User: A lone tyrosine marks the binding site on this target, the sporulation initiation inhibitor protein Soj from Gammaproteobacteria.

Target sequence: MERKRKELQAQQSREIQTLKQTVAALCSSAVGVDRRVNRLERQGRDLEERQENIEQSNLQGDPPYSDAISMVRAGAGPDELIQELGISRDAADLIIMIHGAKREDA

Starting minibinder: SSEEAVEELKRDAESFADWLASSGMSKAELREEMREYIKQVVEMQDELGLTEEDEDEVDISLVKPFLSVLNQ

Modelled complex:
Amino acid sequence: MERKRKELQAQQSREIQTLKQTVAALCSSAVGVDRRVNRLERQGRDLEERQENIEQSNLQGDPPYSDAISMVRAGAGPDELIQELGISRDAADLIIMIHGAKREDA
Amino acid sequence: SSEEAVEELKRDAESFADWLASSGMSKAELREEMREYIKQVVEMQDELGLTEEDEDEVDISLVKPFLSVLNQ
């Protein structure tokens, strides 16, 4: 019983290390490969016309968080987000928290 | 690929939100956990070299599940 418990704990530790290594490998491979893909995706920016179709559907659904991010990048505060986009204060605060993290640790 | 990296970050954020929802933490504690998590996401975006568009896609994906947790 005690030997098997120690073996299970050792196996869990190895599995944790493997997961950590897998995450690190995903980070490395994404950096090394994505530069070519980013150029091809920029060529596919005909999606701007598709975004106009999505904006028409927003009458019933999703708030304009992409507009909110653009506004915060331009210096907008939470009151401005609420007034211009009609989002809740909690949503505005989250978007500002995300933008603030980019300035501090980026 | 960058599409795979973006989808992995989105999936991880939904799992994190599910964990927060079952945590029993106060709204203030939830916000602090979200702040620490967002810091880690931003570090990973930098390490992955995501474009501004890909970073925006990930950032937008955090808002809805996190807001759901705060409003539960």

How do they meet?

Model: The binder's second and third helices cover a hydrophobic patch that includes the target's Tyr65, Leu94, Met97 and Ile98, with salt bridges to its Arg73, Asp90 and Lys102. All structures and outcomes here are computed, with no experimental support. Each design mutates the reference, meaning the best binder so far.

User: How does binding shift with isoleucine 38 to tyrosine, threonine 51 to leucine and lysine 64 to serine?

Model: Predicted binding shifts sharply downward. Binder Ile38 rests against target Met97 and Ile98, while Thr51 and Lys64 have no steady partners. The design has no reliable pose. Tyrosine may be too bulky here, but its effect isn't isolated.

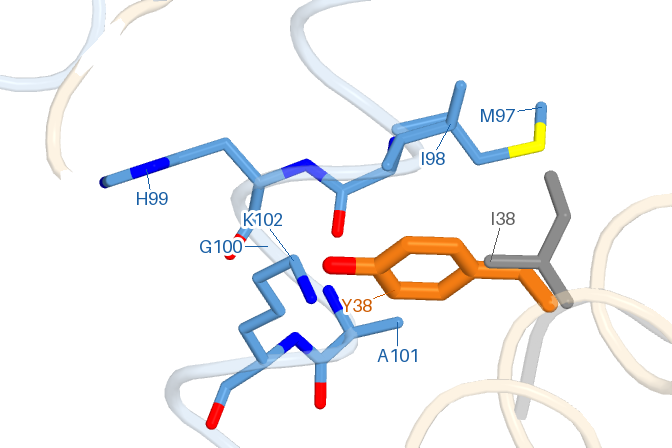
Isoleucine 38 to tyrosine is overlaid on the earlier pose, with the old side chain gray, the new orange, and target residues including Met97 and Ile98 blue. Dashes in these pictures mark polar contacts in a single prediction; the text follows the consensus of the predictions, so the two can differ.

User: Would a design with lysine 27 to histidine, lysine 64 to asparagine and leucine 70 to valine beat the reference?

Model: Probably not; it is predicted to fall far short, with its placement uncertain. Mostly neutral histidine may lose Lys27's salt bridge to target Asp90, and valine may not reach target Leu94 as Leu70 does.

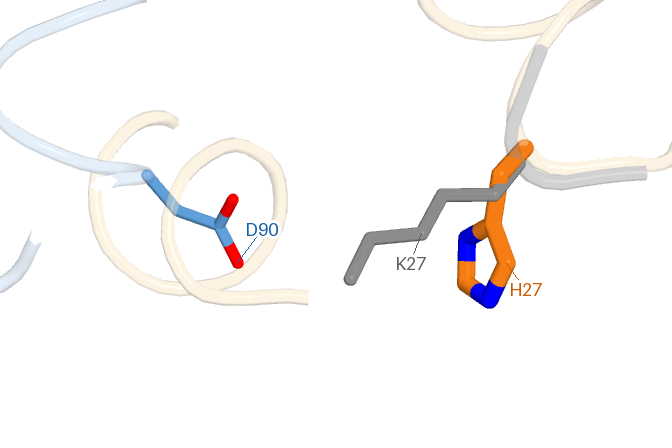
Lysine 27 to histidine is overlaid near target Asp90.

User: In the model, does valine 63 to alanine tighten or loosen the complex?

Model: It loosens the modelled complex. Val63, on the binder's third helix, leans on target Tyr65. Alanine probably leaves that ring less covered, though no dependable pose confirms this.

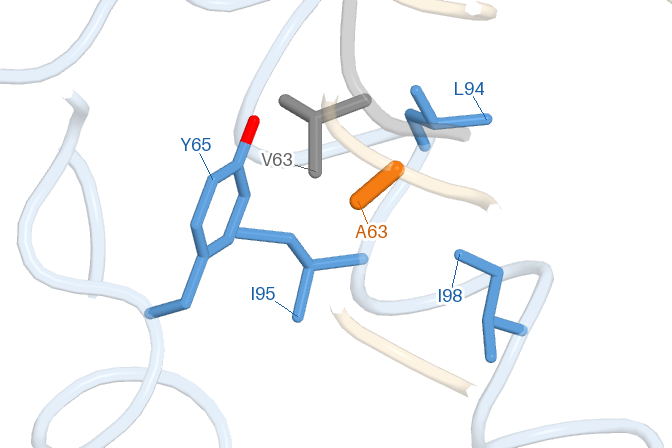
Valine 63 to alanine appears with target Tyr65, Leu94, Ile95 and Ile98.

User: Does aspartate 46 to leucine enhance affinity?

Model: No, predicted affinity is diminished. Asp46, on the binder's second helix, only grazes target Asp105, and the mutant can't be placed reliably, so the contacts don't explain the loss.

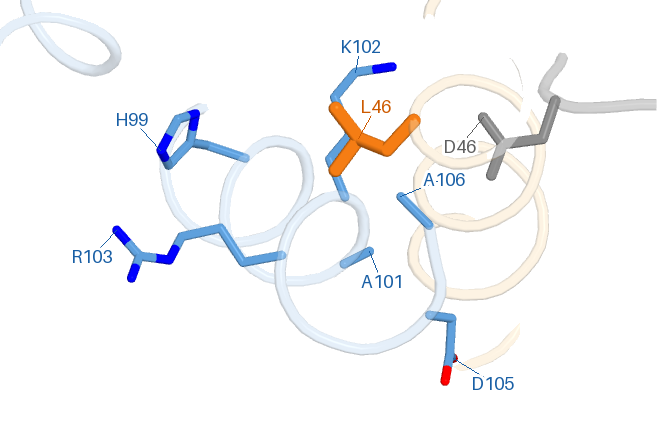
Aspartate 46 to leucine is overlaid near target Lys102 and Asp105.

User: Does leucine 62 to alanine favour or disfavour binding?

Model: It strongly disfavours predicted binding. Binder Leu62 sits against target Ile98, and with alanine no convincing complex emerges. A methyl group is probably too small to maintain that hydrophobic packing.

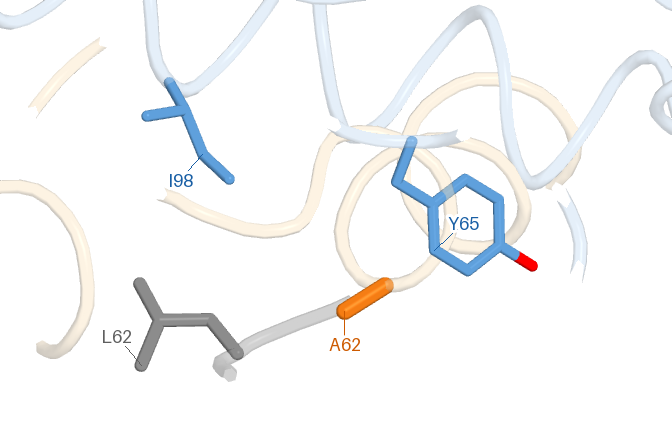
Leucine 62 to alanine is overlaid near target Tyr65 and Ile98.

User: Tell me plainly whether isoleucine 38 to tyrosine, valine 63 to glutamate and leucine 67 to asparagine help or harm.

Model: Together they harm predicted binding badly. In the reference, Ile38 meets target Met97 and Ile98, Val63 meets target Tyr65, and Leu67 meets target Asp90, Ala91 and Leu94. The new pose is unresolved, but burying polar groups on this largely oily surface is plausibly costly.

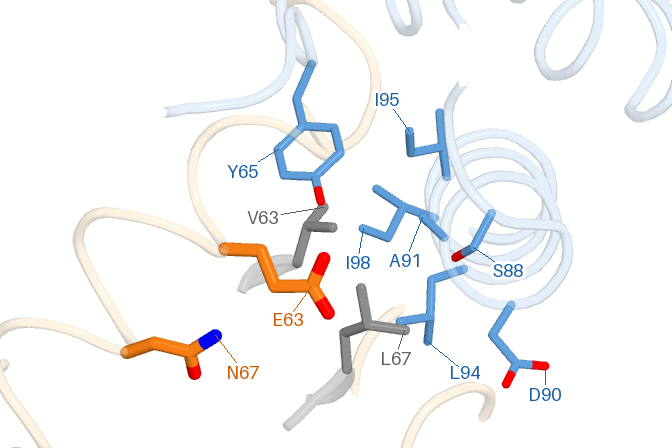
Leucine 67 to asparagine and valine 63 to glutamate are overlaid near target Tyr65, Ala91 and Leu94.

User: How does binding shift, if at all, with lysine 64 to glutamate?

Model: It shifts upward in the prediction, and this design becomes the reference. Binder Lys64 has no steady partner, whereas Glu64 lies against target Tyr65 in an adjusted pose. Fuller coverage of the ring may explain the gain.

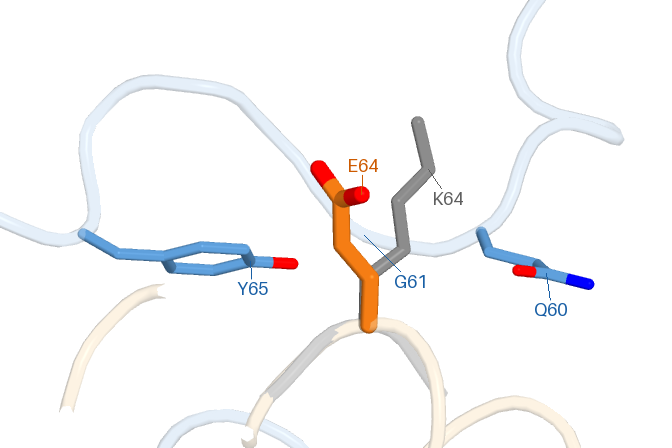
Lysine 64 to glutamate appears with target Gln60, Gly61 and Tyr65.

User: Would alanine 5 to lysine, glutamate 55 to aspartate and phenylalanine 66 to leucine beat that reference?

Model: Probably not; the prediction is far worse. Binder residue 5 stays off the interface, Asp55 keeps the bridge to target Lys102, and Leu66 still meets target Leu94. However, the binder moves: its Asp59 and Leu70 gain contact with target Ile69 and Asp90, while its Gln45 loses a hydrogen bond to target Lys102 and its Glu52 loses packing and a salt bridge with target Arg73. The shorter side chains may keep their partners at the expense of others.

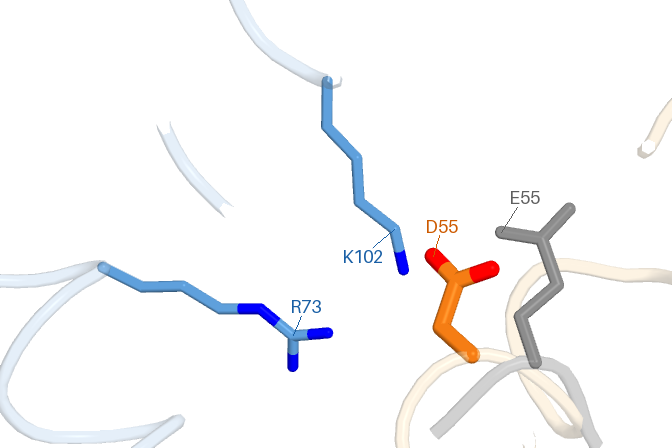
Glutamate 55 to aspartate appears with target Arg73 and Lys102.

User: Does isoleucine 38 to asparagine tighten or loosen the complex?

Model: It greatly loosens the modelled complex, leaving no trustworthy pose. Target Met97 and Ile98 seem to need a compact, nonpolar partner, which would also fit the designs carrying tyrosine here.

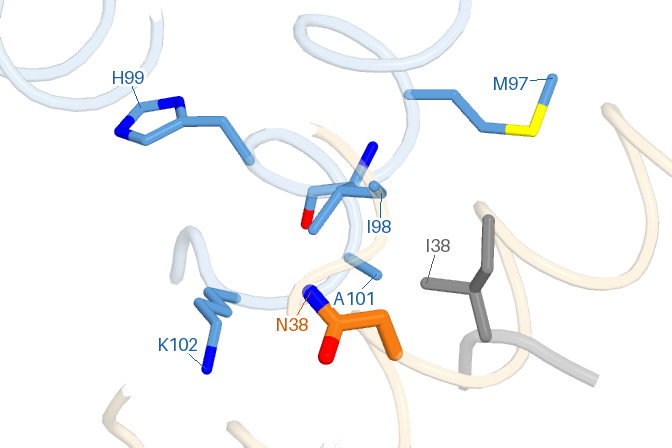
Isoleucine 38 to asparagine is overlaid near target Met97 and Ile98.

User: Does lysine 27 to arginine enhance affinity?

Model: No, predicted affinity is comparable, so lysine stays. In this reference Lys27 only brushes target Asp90. Arg27 forms a salt bridge with it as the pose adjusts, but bridges at an interface's edge compete with water and may add little.

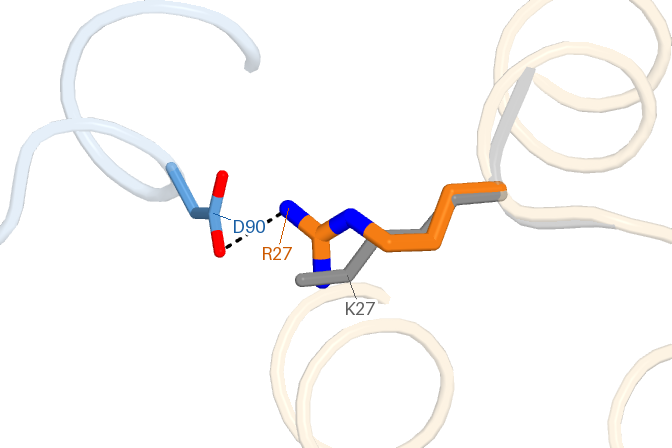
Lysine 27 to arginine appears with target Asp90.

User: Does glutamate 7 to alanine favour or disfavour binding?

Model: It does neither in the model, and isn't kept. The pose moves, but neither side chain at this position on the binder's first helix engages the target.

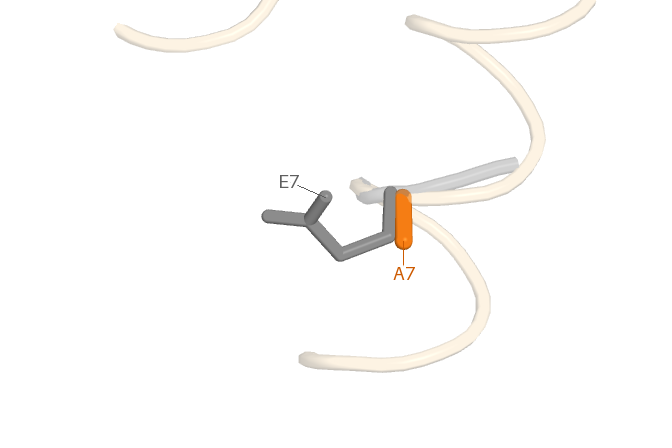
Glutamate 7 to alanine appears with no target residue close enough to draw.

User: Do arginine 31 to leucine, aspartate 56 to lysine and aspartate 59 to tyrosine help or harm?

Model: They severely harm predicted binding. Binder Arg31 only skims target Asp93 and Met97 here, but Asp56 pairs with target Arg73, and Asp59 pairs with target Lys102 while touching Ile98. No clear pose emerges. Removing these acids and putting a positive charge beside Arg73 is a likely cause.

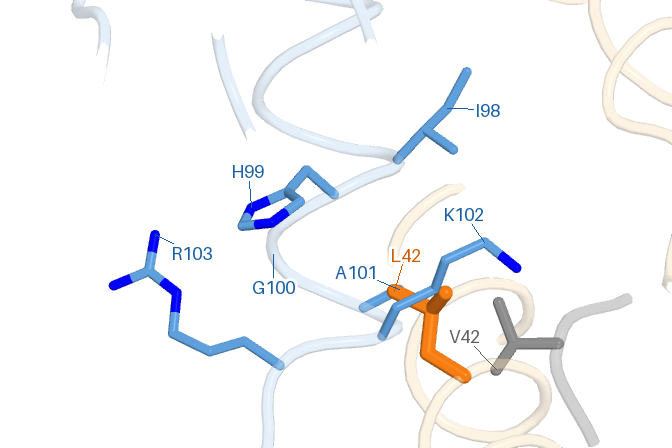
Valine 42 to leucine is overlaid near target Ala101 and Lys102.

User: To put those in order, first take arginine 35 to methionine, valine 42 to leucine and leucine 62 to valine. Do they help or harm?

Model: They greatly harm predicted binding, and the placement is uncertain. Binder Arg35 lies along target Met97, Val42 against target Ala101 and Lys102, and Leu62 against target Ile98. All the replacements are hydrophobic, which suggests that size and shape matter too.

User: And which mutation accounts for the shift with arginine 31 to leucine, aspartate 56 to lysine and aspartate 59 to tyrosine?

Model: The large predicted drop belongs to the combination, since none is isolated. The reference stays as it is.

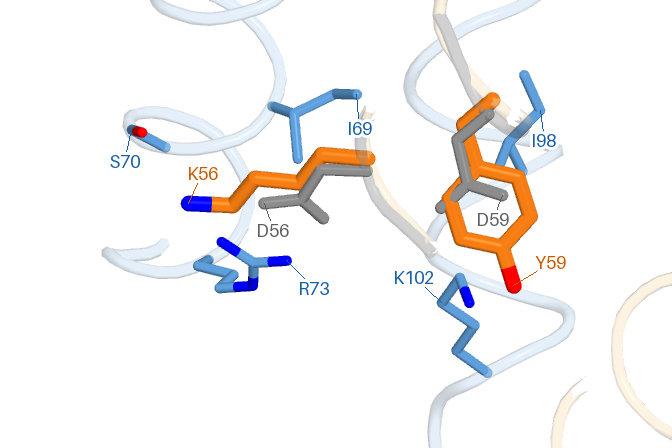
Aspartate 59 to tyrosine and aspartate 56 to lysine are overlaid near target Arg73, Ile98 and Lys102.

User: Would serine 61 to alanine, leucine 67 to alanine and asparagine 71 to alanine beat the reference?

Model: Most likely, yes; it is predicted to bind better and becomes the reference. Binder residue 61 still lacks a partner, and 71 still grazes target Asp90. Ala67 keeps target Asp90 and Ala91 but gives up Leu94. As the binder resettles, its Val63 gains target Ala91 and Ile95, and its Leu70 gains target Asp90. Small, helix-favouring alanines may permit a closer fit, though none earns the credit alone.

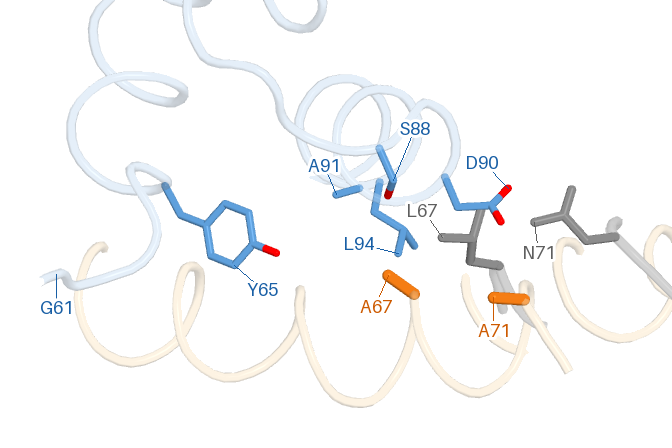
Leucine 67 to alanine and asparagine 71 to alanine appear with target Asp90, Ala91 and Leu94.

User: Do aspartate 12 to threonine, glutamine 45 to tryptophan and valine 63 to leucine tighten or loosen the complex?

Model: They greatly loosen the modelled complex, and no firm pose remains. Binder Asp12 has no steady partner. Tryptophan may forfeit Gln45's hydrogen bond to target Lys102, and leucine may crowd Val63's niche among target Tyr65, Ala91 and Ile95.

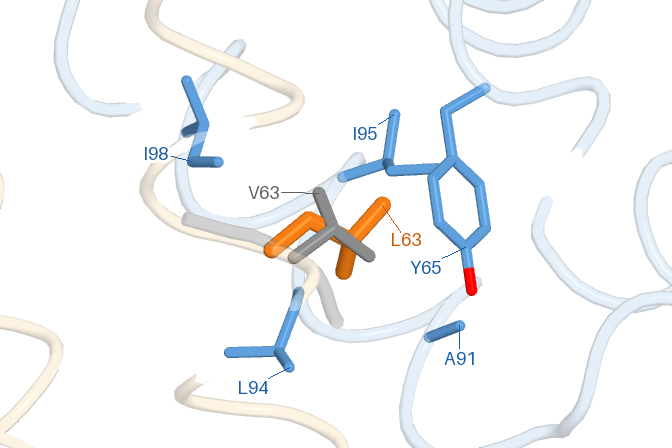
Valine 63 to leucine is overlaid near target Tyr65, Ala91 and Ile95.

User: Does lysine 27 to arginine enhance affinity over the current reference?

Model: No, computed affinity is comparable, and lysine stays. The pose moves, but either residue bridges to target Asp90, so the positive charge seems sufficient.

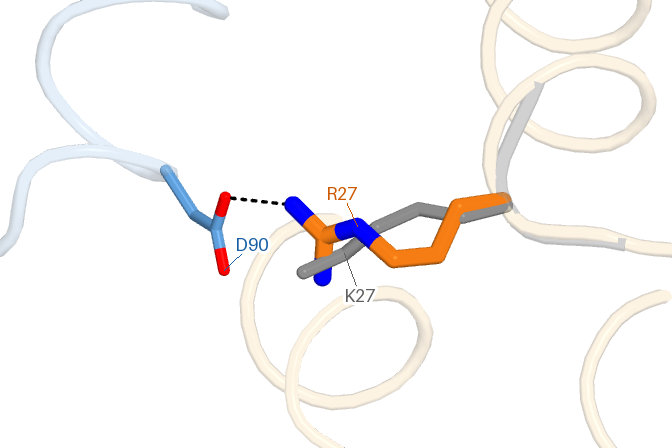
Lysine 27 to arginine is shown beside target Asp90.

User: Does proline 65 to histidine favour or disfavour binding?

Model: It favours predicted binding and is kept. Neither residue steadily touches the target. The adjusted pose even loses hydrogen bonds from binder Gln45 to target Lys102 and binder Glu64 to target Tyr65, plus Ala67's contact with target Asp90. The contacts don't explain the gain, but removing proline may relieve strain in the third helix.

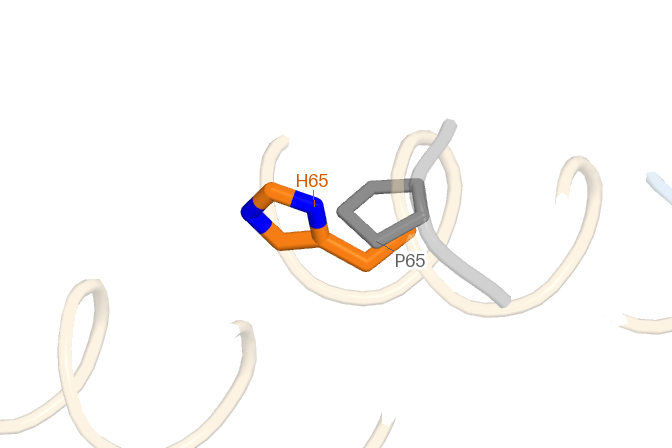
Proline 65 to histidine appears with no target residue close enough to draw.

User: Which design is best overall?

Model: That one, predicted to bind far better than the start. It carries serine 61 to alanine, lysine 64 to glutamate, proline 65 to histidine, leucine 67 to alanine and asparagine 71 to alanine.

Final sequence: SSEEAVEELKRDAESFADWLASSGMSKAELREEMREYIKQVVEMQDELGLTEEDEDEVDIALVEHFASVLAQ

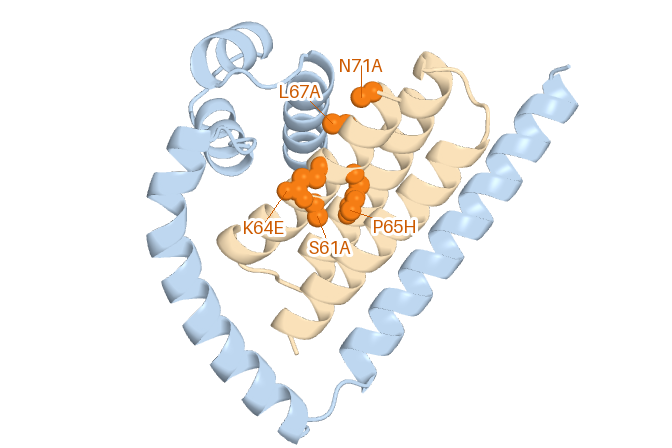
The final complex shows the target pale blue and the binder pale orange, with side chains that differ from the start as orange spheres.

User: What does this target want from a binder?

Model: The predictions favour a closely fitted hydrophobic centre: binder Ile38 on target Met97 and Ile98, Leu62 on target Ile98, and Val63 among target Tyr65, Ala91 and Ile95. Binder Val42 extends it to target Ala101, and Phe66 and Leu70 cover target Leu94.

Around that centre, they favour complementary charges, with basic binder residues 27 and 31 facing target Asp90, acids at 52 and 56 facing target Arg73, and acids at 55 and 59 facing target Lys102. The third helix does best with Glu64 against the target's tyrosine, histidine rather than proline at 65, and alanines together at 61, 67 and 71.

They argue against a polar residue at binder position 38, shrinking 62 or 63, and leucine at 46. Less certainly, because those mutations come in groups, they also argue against enlarging 42 or 63 and removing the acids at 56 and 59.